Variants of a minibinder against a bacterial transcriptional activator domain-containing protein

The target is a bacterial transcriptional activator domain-containing protein from Bacteroidota.

Target sequence: MTYDQFSASLTASAPPASFSPLLRALWHAARSEWKQAHELAQENESDAAHNWLHAYLHRLEGDRSNAAYWYRRASRPVFQGTLADELREMLLAQLQKE

Starting binder, the first reference: MNAAEREEIRELKERIRSQIRRLEMLLEETDLPEEEVEEVEEMIKRARKALKTRSIKRLKRILEEAKEFIEELKKANGLPI

Co-folded model of the target and the binder:
């Protein structure tokens, strides 16, 4: 699936049934549905991609200590770009792997 | 039971299994007091018992209980959320 196809899915009332759990979490994050994205990110604390999204969500809300913890679990430095750039980079990385 | 109910049960059970994994990680990675270890083990046991049912009401209740329990346990122990 391409980034444009993912973006087109954002107008639906629910994430496509074919989405992986992480793509579902990213779909909620892209729709500014923080609680739903955070609950899904919490469900796999040993996967680097889940941990990166988890860190992003705490950066978005301004919780610097939780963000730092989850960036470390993801083996990533704190992202230095905008929140929008980070979300795009996470999406592109995940779509490349799927 | 209809297809929508079977799908809902399957999704609820997947989410309950995720909470069990979170509880197991807490036992493995956190040096909890003995009383809290026993509470975590009891929560896991109750969640596993619920996985043997087809009751949407019980599955929803146990999912919410597990989520609230983990939140409170993390708060009490100063753990990352």
């Amino acid at each position: 699936m391409t980034y444009d196809q993912f973006s087109a899915s954002l107008t639906a009332s629910a994430p496509p049934a074919s989405f992986s759990p992480l793509l579902r979490a990213l779909w909620h994050a892209a729709r500014s549905e923080w609680k739903q994205a955070h609950e899904l990110a919490q469900e796999n604390e040993s996967d680097a991609a889940h941990n990166w999204l988890h860190a992003y969500l705490h950066r978005l809300e301004g919780d610097r200590s939780n963000a730092a913890y989850w960036y470390r679990r993801a083996s990533r430095p704190v992202f230095q770009g905008t929140l929008a750039d980070e979300l795009r980079e996470m999406l592109l990385a995940q779509l490349q792997k799927e | 039971m209809n297809a929508a109910e079977r799908e809902e049960i399957r999704e609820l059970k997947e989410r309950i299994r995720s909470q069990i994994r979170r509880l197991e990680m807490l036992l493995e990675e956190t040096d909890l007091p003995e009383e809290e270890v026993e509470e975590v083990e009891e929560m896991i046991k109750r969640a596993r018992k619920a996985l043997k049912t087809r009751s949407i009401k019980r599955l929803k209740r146990i999912l919410e209980e597990a989520k609230e329990f983990i939140e409170e346990l993390k708060k009490a122990n100063g753990l990352p959320i």

The complex structures and the binding effects judged from them are computed, not measured.

1. Q: In binder helix 1, R22 rests against target Q42 and forms a salt bridge with target E45. What does R to H at position 22 do? A: The mutant is expected to be a weaker binder, so the reference stays. The binder sits differently, with H22 against target S65 and N66 and hydrogen bonded to the latter. Shorter and mostly uncharged, histidine probably cannot replace the link to E45.

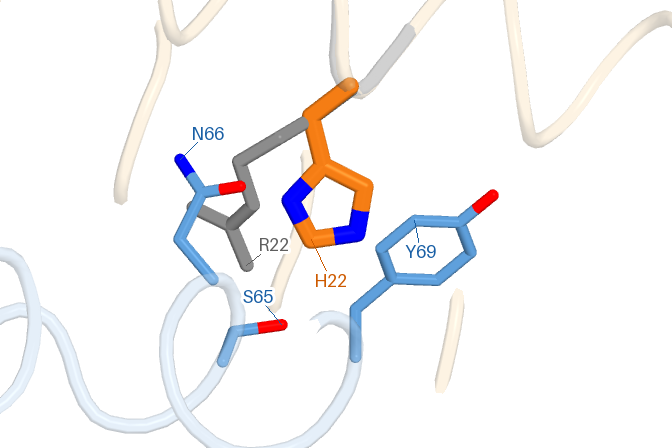
R to H at position 22 near target S65, N66 and Y69, with the old binder overlaid on the new pose (old side chain gray, new orange, target residues blue). Dashes in these pictures mark polar contacts in a single prediction; the text counts only contacts that most of the models share.

2. Q: Binder R15, also in helix 1, forms salt bridges with target E39 and E43. How does R to G at position 15 fare? A: A much weaker binder is expected. G15 makes no lasting contact, and binder I81 loses its packing against target H58. Removing a positive charge from this acidic patch is the likely cost, and glycine may also loosen the helix.

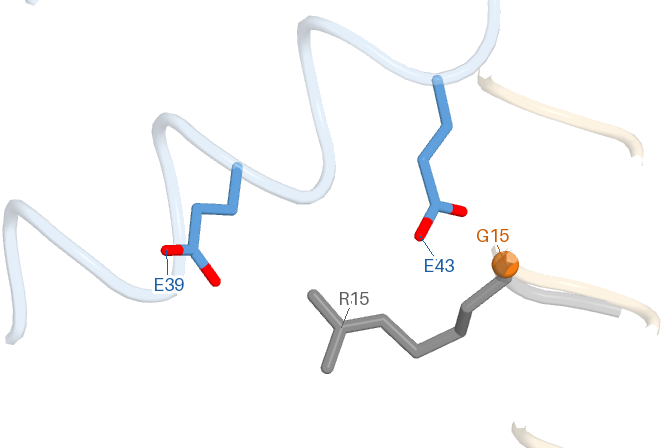
R to G at position 15, with target E39 and E43.

3. Q: What follows from R to K at position 22, where the binder meets target Q42 and E45? A: This mutant is expected to bind much more weakly than the reference. It cannot be placed reliably on the target. Lysine keeps the charge, which suggests that arginine's reach or its flat, hydrogen-bonding guanidinium group matters too.

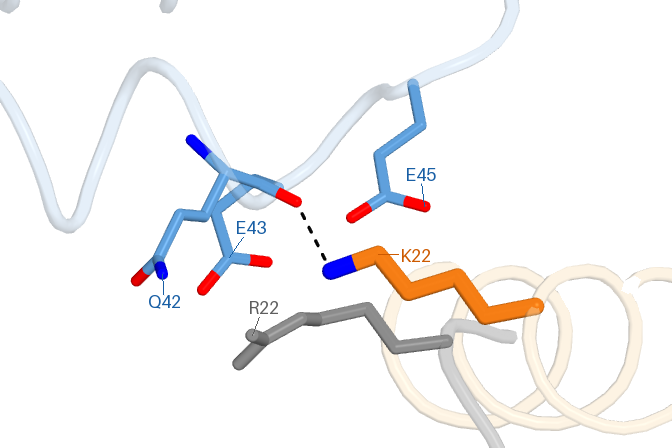
R to K at position 22, with target Q42, E43 and E45.

4. Q: I81 ends the binder's terminal loop, touching target H58 while its backbone hydrogen bonds to target H38, Q42, H54 and N66. What does I to N at position 81 do? A: Predicted binding is about the same, and the reference is retained. N81 keeps only the backbone bonds to Q42 and H54. Binder R15 gains contact with target L40 and binder Q19 bonds to target E43, while binder E29 loses its salt bridge to target R73. These shifts may offset one another.

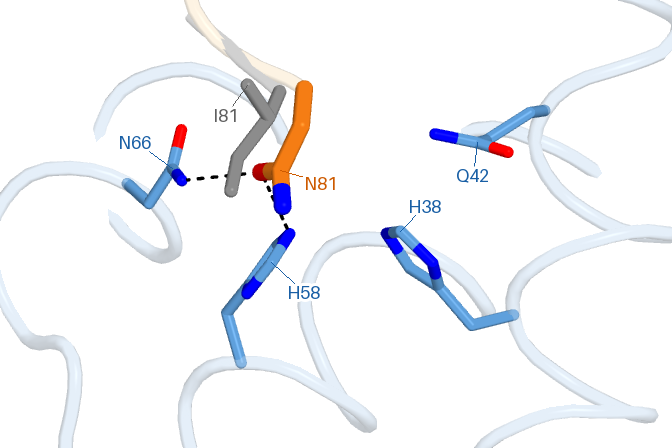
I to N at position 81, with target H38, Q42, H58 and N66.

5. Q: R to Y at position 22 puts an aromatic ring where the binder contacts target Q42 and E45. What is the result? A: The mutant is expected to be a far weaker binder. No dependable arrangement of the complex emerges. A rigid, neutral ring probably fits poorly here, and it cannot form a salt bridge with E45.

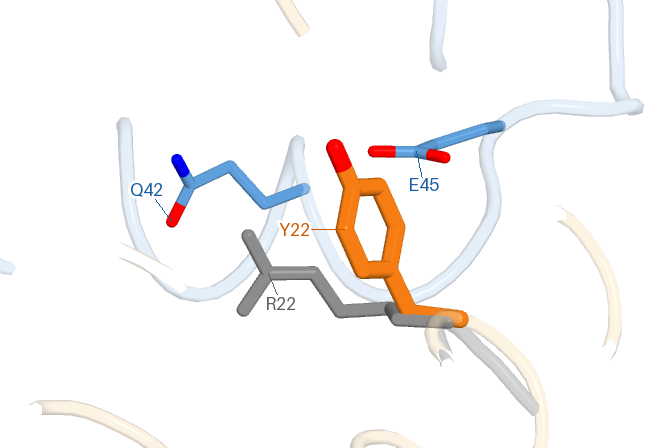
R to Y at position 22, overlaid on the reference pose, with target Q42 and E45.

6. Q: Binder S18, in helix 1, lies against target E43. How does S to E at position 18 compare with the reference? A: Much weaker binding is predicted. The binder's placement becomes uncertain, plausibly because a longer, negatively charged side chain is repelled by E43.

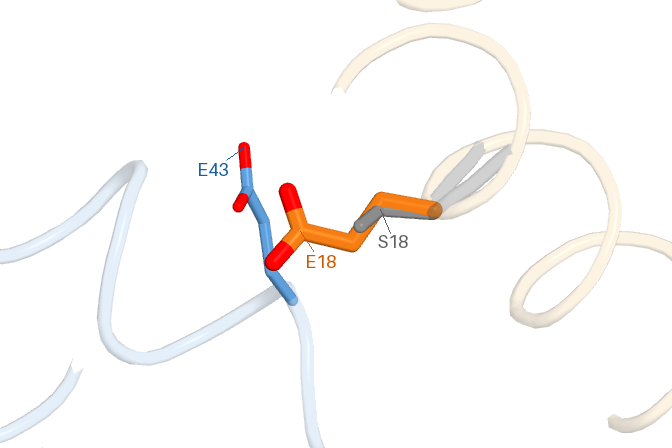
S to E at position 18, overlaid on the reference pose, with target E43.

7. Q: What happens with R to Q at position 22, which offers target Q42 and E45 an amide in place of the binder's arginine? A: A much weaker binder is expected. The mutant finds no convincing position on the target. Glutamine can hydrogen bond, but that apparently does not substitute for arginine's combination of charge and shape.

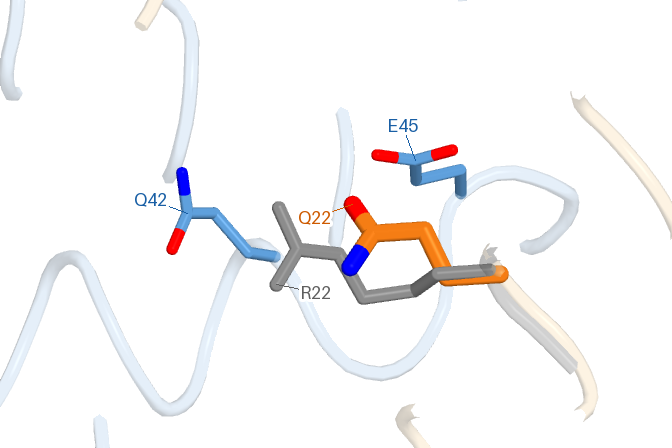
R to Q at position 22, overlaid on the reference pose, with target Q42 and E45.

8. Q: Binder E29, late in helix 1, forms a salt bridge with target R73. What does E to I at position 29 do? A: The mutant is expected to be a weaker binder. I29 has no consistent partner, and binder I81 slips off target H58, although binder E11 gains a salt bridge with target R24. Losing the charge pair with R73 may contribute.

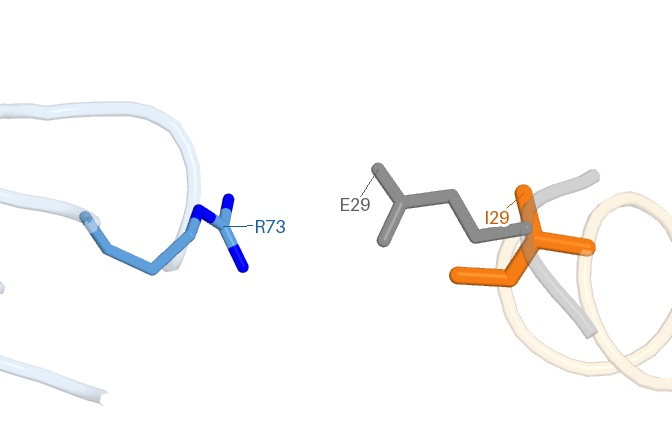
E to I at position 29, with target R73.

9. Q: R to G at position 22 removes the binder side chain that meets target Q42 and E45. How does it fare? A: Weaker binding is expected. G22 has no stable contact, and binder S18, M25 and E29 lose target E43, E45 and R73, respectively. Binder E11 and R15 now touch target P21, and E11 pairs with target R24. Arginine may hold this stretch of helix in place, though the contacts do not explain why glycine costs less than lysine, tyrosine or glutamine.

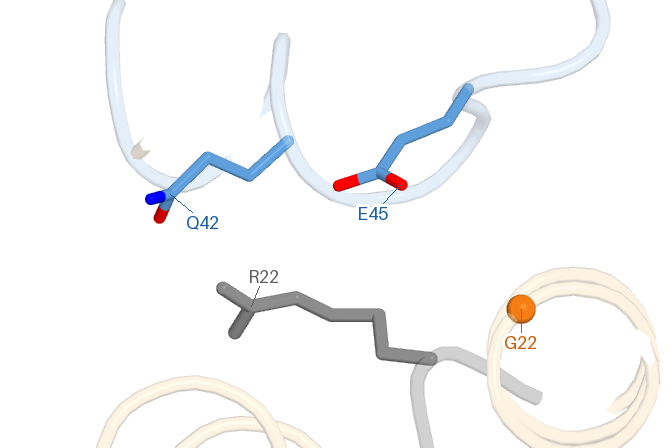
R to G at position 22, with target Q42 and E45.

10. Q: In the binder's tail, P80 rests on target Y69, and I81 engages target H38, Q42, H54, H58 and N66. What follows from P to I at position 80 together with I to L at position 81? A: This mutant is expected to be a far weaker binder. Its docking is too uncertain to assign contacts. Proline's rigidity may position the tail for hydrogen bonding, but the effects of the two changes cannot be separated.

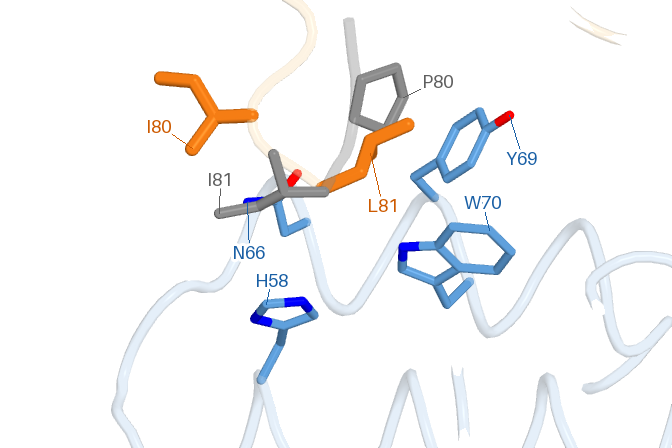
P to I at position 80 and I to L at position 81, with target H58, N66, Y69 and W70.

11. Q: Binder E11, in helix 1, has no regular target partner in the reference. What does E to I at position 11 do? A: A stronger binder is expected, and this mutant becomes the reference. Binder I11 and R15 touch target P21, binder Q19 hydrogen bonds to the backbone of target E43, and binder R22 shifts its packing from target Q42 to E43. Binder S18 eases away from E43, and binder E29 loses target R73. Isoleucine probably helps by offering a nonpolar surface to the proline ring.

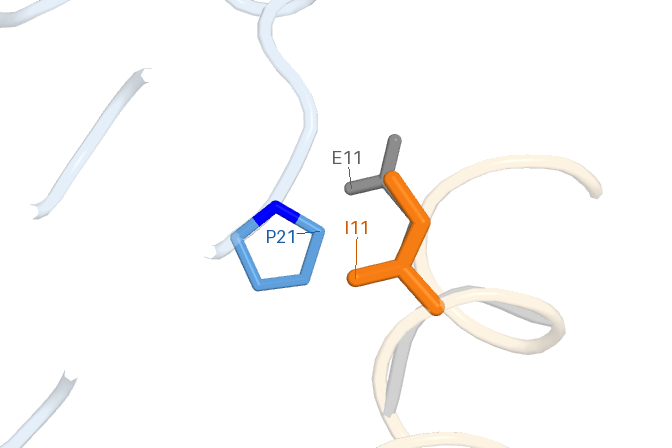
E to I at position 11 near target P21, with the old binder overlaid on the new pose.

12. Q: Binder S18 now only grazes target E43 and N44. How does S to V at position 18 fare? A: The mutant is expected to bind much more weakly than the new reference. V18 sits against N44, while binder I81 loses its backbone bond to target N66. Valine's branched, nonpolar side chain may suit neither the helix nor these polar neighbours, though the contacts hardly explain so large an effect.

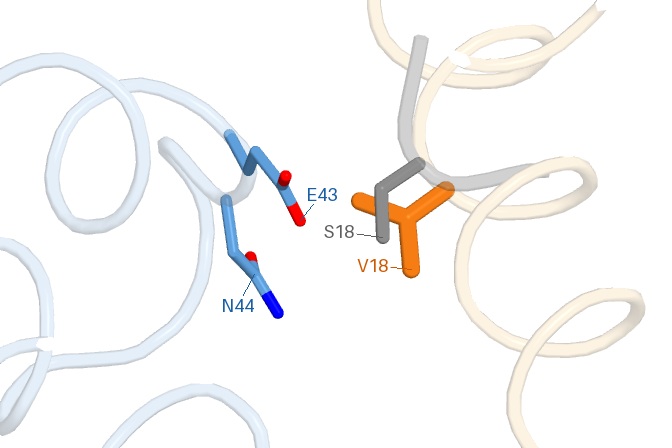
S to V at position 18, with target E43 and N44.

13. Q: What about S to N at position 18, replacing the same binder serine at the fringe of target E43 and N44? A: This mutant is expected to be a stronger binder and takes over as the reference, keeping I11. N18 settles against N44, and binder Q19 gains packing against E43. The neutral amide may fill this polar space without glutamate's charge or valine's branching near the backbone.

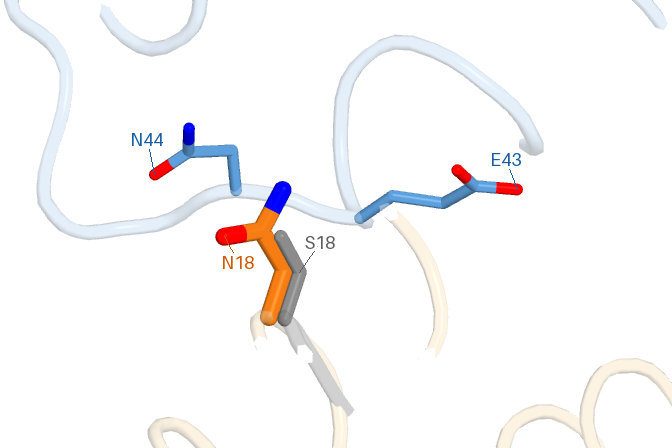
S to N at position 18, with target E43 and N44.

14. Q: Binder Q19, in helix 1, leans on target E43 and hydrogen bonds to its backbone. What does Q to H at position 19 do? A: A weaker binder is predicted, so Q19 stays. H19 still touches and bonds to E43, and binder I11, E14 and R15 gain contacts with target R24, P21 and L40, respectively. However, binder K67 loses its packing and salt bridge with E43. The ring may disturb how the binder surrounds that glutamate.

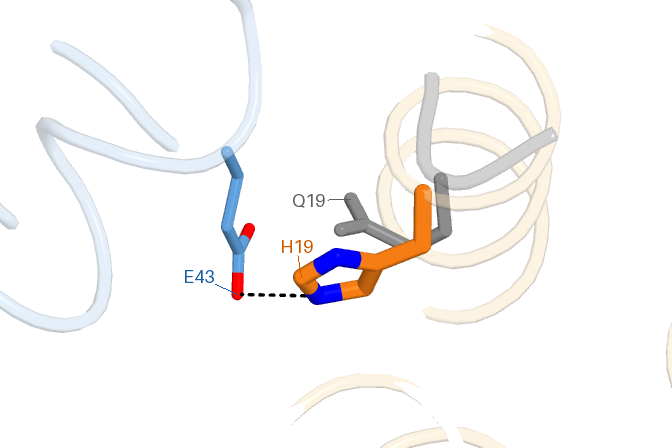
Q to H at position 19, with target E43.

15. Q: Binder K74, in helix 3, forms a salt bridge with target E45. What follows from K to A at position 74? A: The mutant is expected to be a much weaker binder. A74 makes no sustained contact, binder Q19 lets go of target E43, and binder R22 stops packing against E45. New contacts from binder R15, N18 and K67 to target L40, E43 and E39, respectively, apparently cannot compensate. The lysine probably anchors helix 3 to this acidic surface.

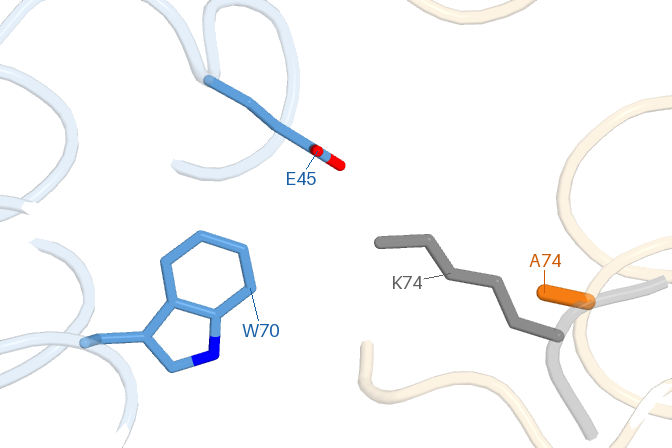
K to A at position 74, with target E45 and W70.

16. Q: Binder N18 touches target N44, while binder K67, in helix 3, bonds to the backbone of target E39 and meets target E43 through packing and a salt bridge. How does N to A at position 18 with K to M at position 67 fare? A: Stronger binding is expected, and both changes enter the reference. A18 lies against E43 and M67 against E39. Binder I11 and R15 leave target P21 for target A17 and L40, respectively, binder E7 also reaches A17, and binder Q19 loses its bond to the E43 backbone. Helix-favoring alanine and flexible methionine may allow a closer fit, but neither can be credited alone.

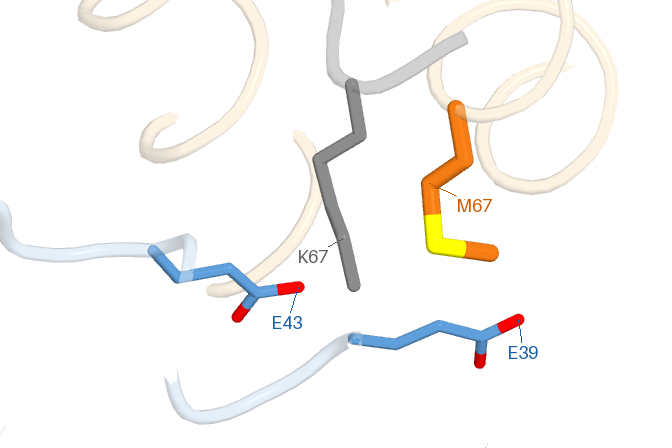
K to M at position 67, with target E39 and E43.

17. Q: Binder P80, in the terminal loop, lies against target Y69. What does P to M at position 80 do? A: A far weaker binder is expected. The mutant has no well-defined placement on the target. Proline probably both fits the aromatic ring and restrains the tail, consistent with the earlier mutant that also replaced it.

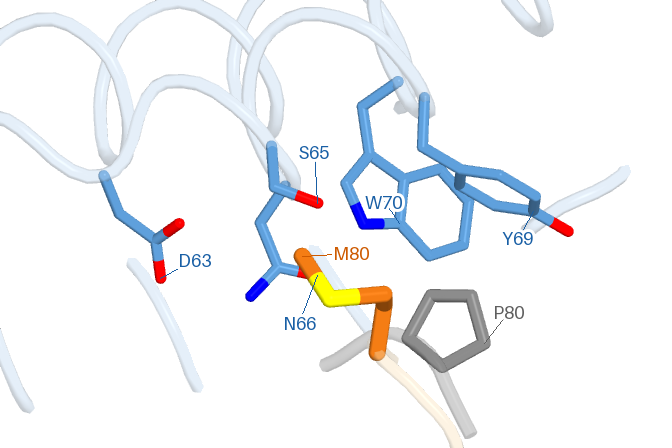
P to M at position 80, overlaid on the reference pose, with target D63, S65, N66, Y69 and W70.

18. Q: Binder R15 now lies along target L40 and E43, forming a salt bridge with the latter. What follows from R to W at position 15? A: The mutant is expected to be a much weaker binder, and the reference stands. No trustworthy model of the complex results. Like glycine, tryptophan removes the charge that complements E43, and its bulk may also be hard to accommodate.

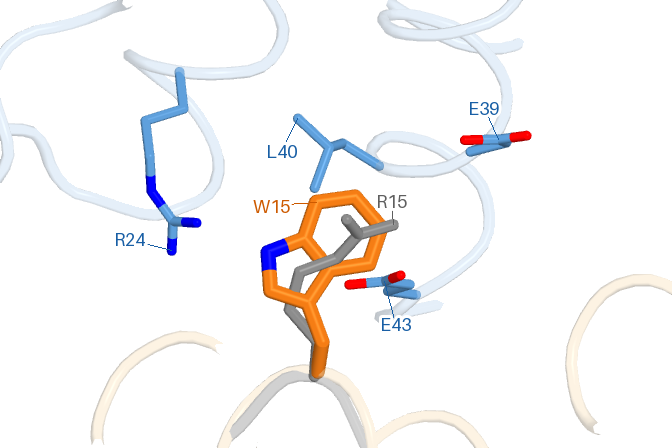
R to W at position 15, overlaid on the reference pose, with target R24, E39, L40 and E43.

The best design overall is mutant 16, which has a confidently predicted interface and is expected to be a much stronger binder than the start. Its net changes are E to I at position 11, S to A at position 18 and K to M at position 67.

Final sequence: MNAAEREEIRILKERIRAQIRRLEMLLEETDLPEEEVEEVEEMIKRARKALKTRSIKRLKRILEEAMEFIEELKKANGLPI

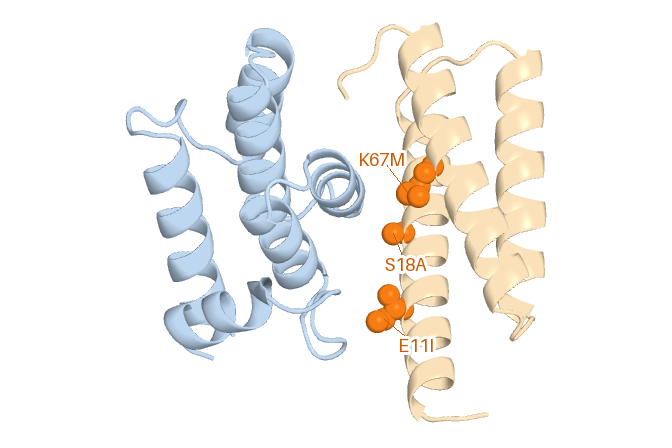
The whole final complex, with the target pale blue, the binder pale orange and side chains that differ from the start as orange spheres.

The predictions favor a binder that surrounds the target's acidic stretch of E39, E43 and E45 with well-placed positive charges and close packing. On the binder, that means arginine at 15 for target E43, arginine at 22 against target Q42, and lysine at 74 for target E45, which binder M25 also touches. Glutamine is preferred to histidine at 19. Nonpolar isoleucine suits position 11, near target A17 or P21. Position 18 does best with asparagine, or with alanine when paired with methionine at 67.

The predictions also favor a tail with proline at 80 against target Y69 and the backbone of residue 81 bonded to target H38, Q42, H54, H58 and N66. The side chain at 81 seems less critical, since asparagine does about as well as isoleucine. They disfavor glutamate or valine at 18, isoleucine at 29 in the starting binder, alanine at 74, and every tested replacement of binder R15, R22 or P80, even the lysine that preserves the charge at 22.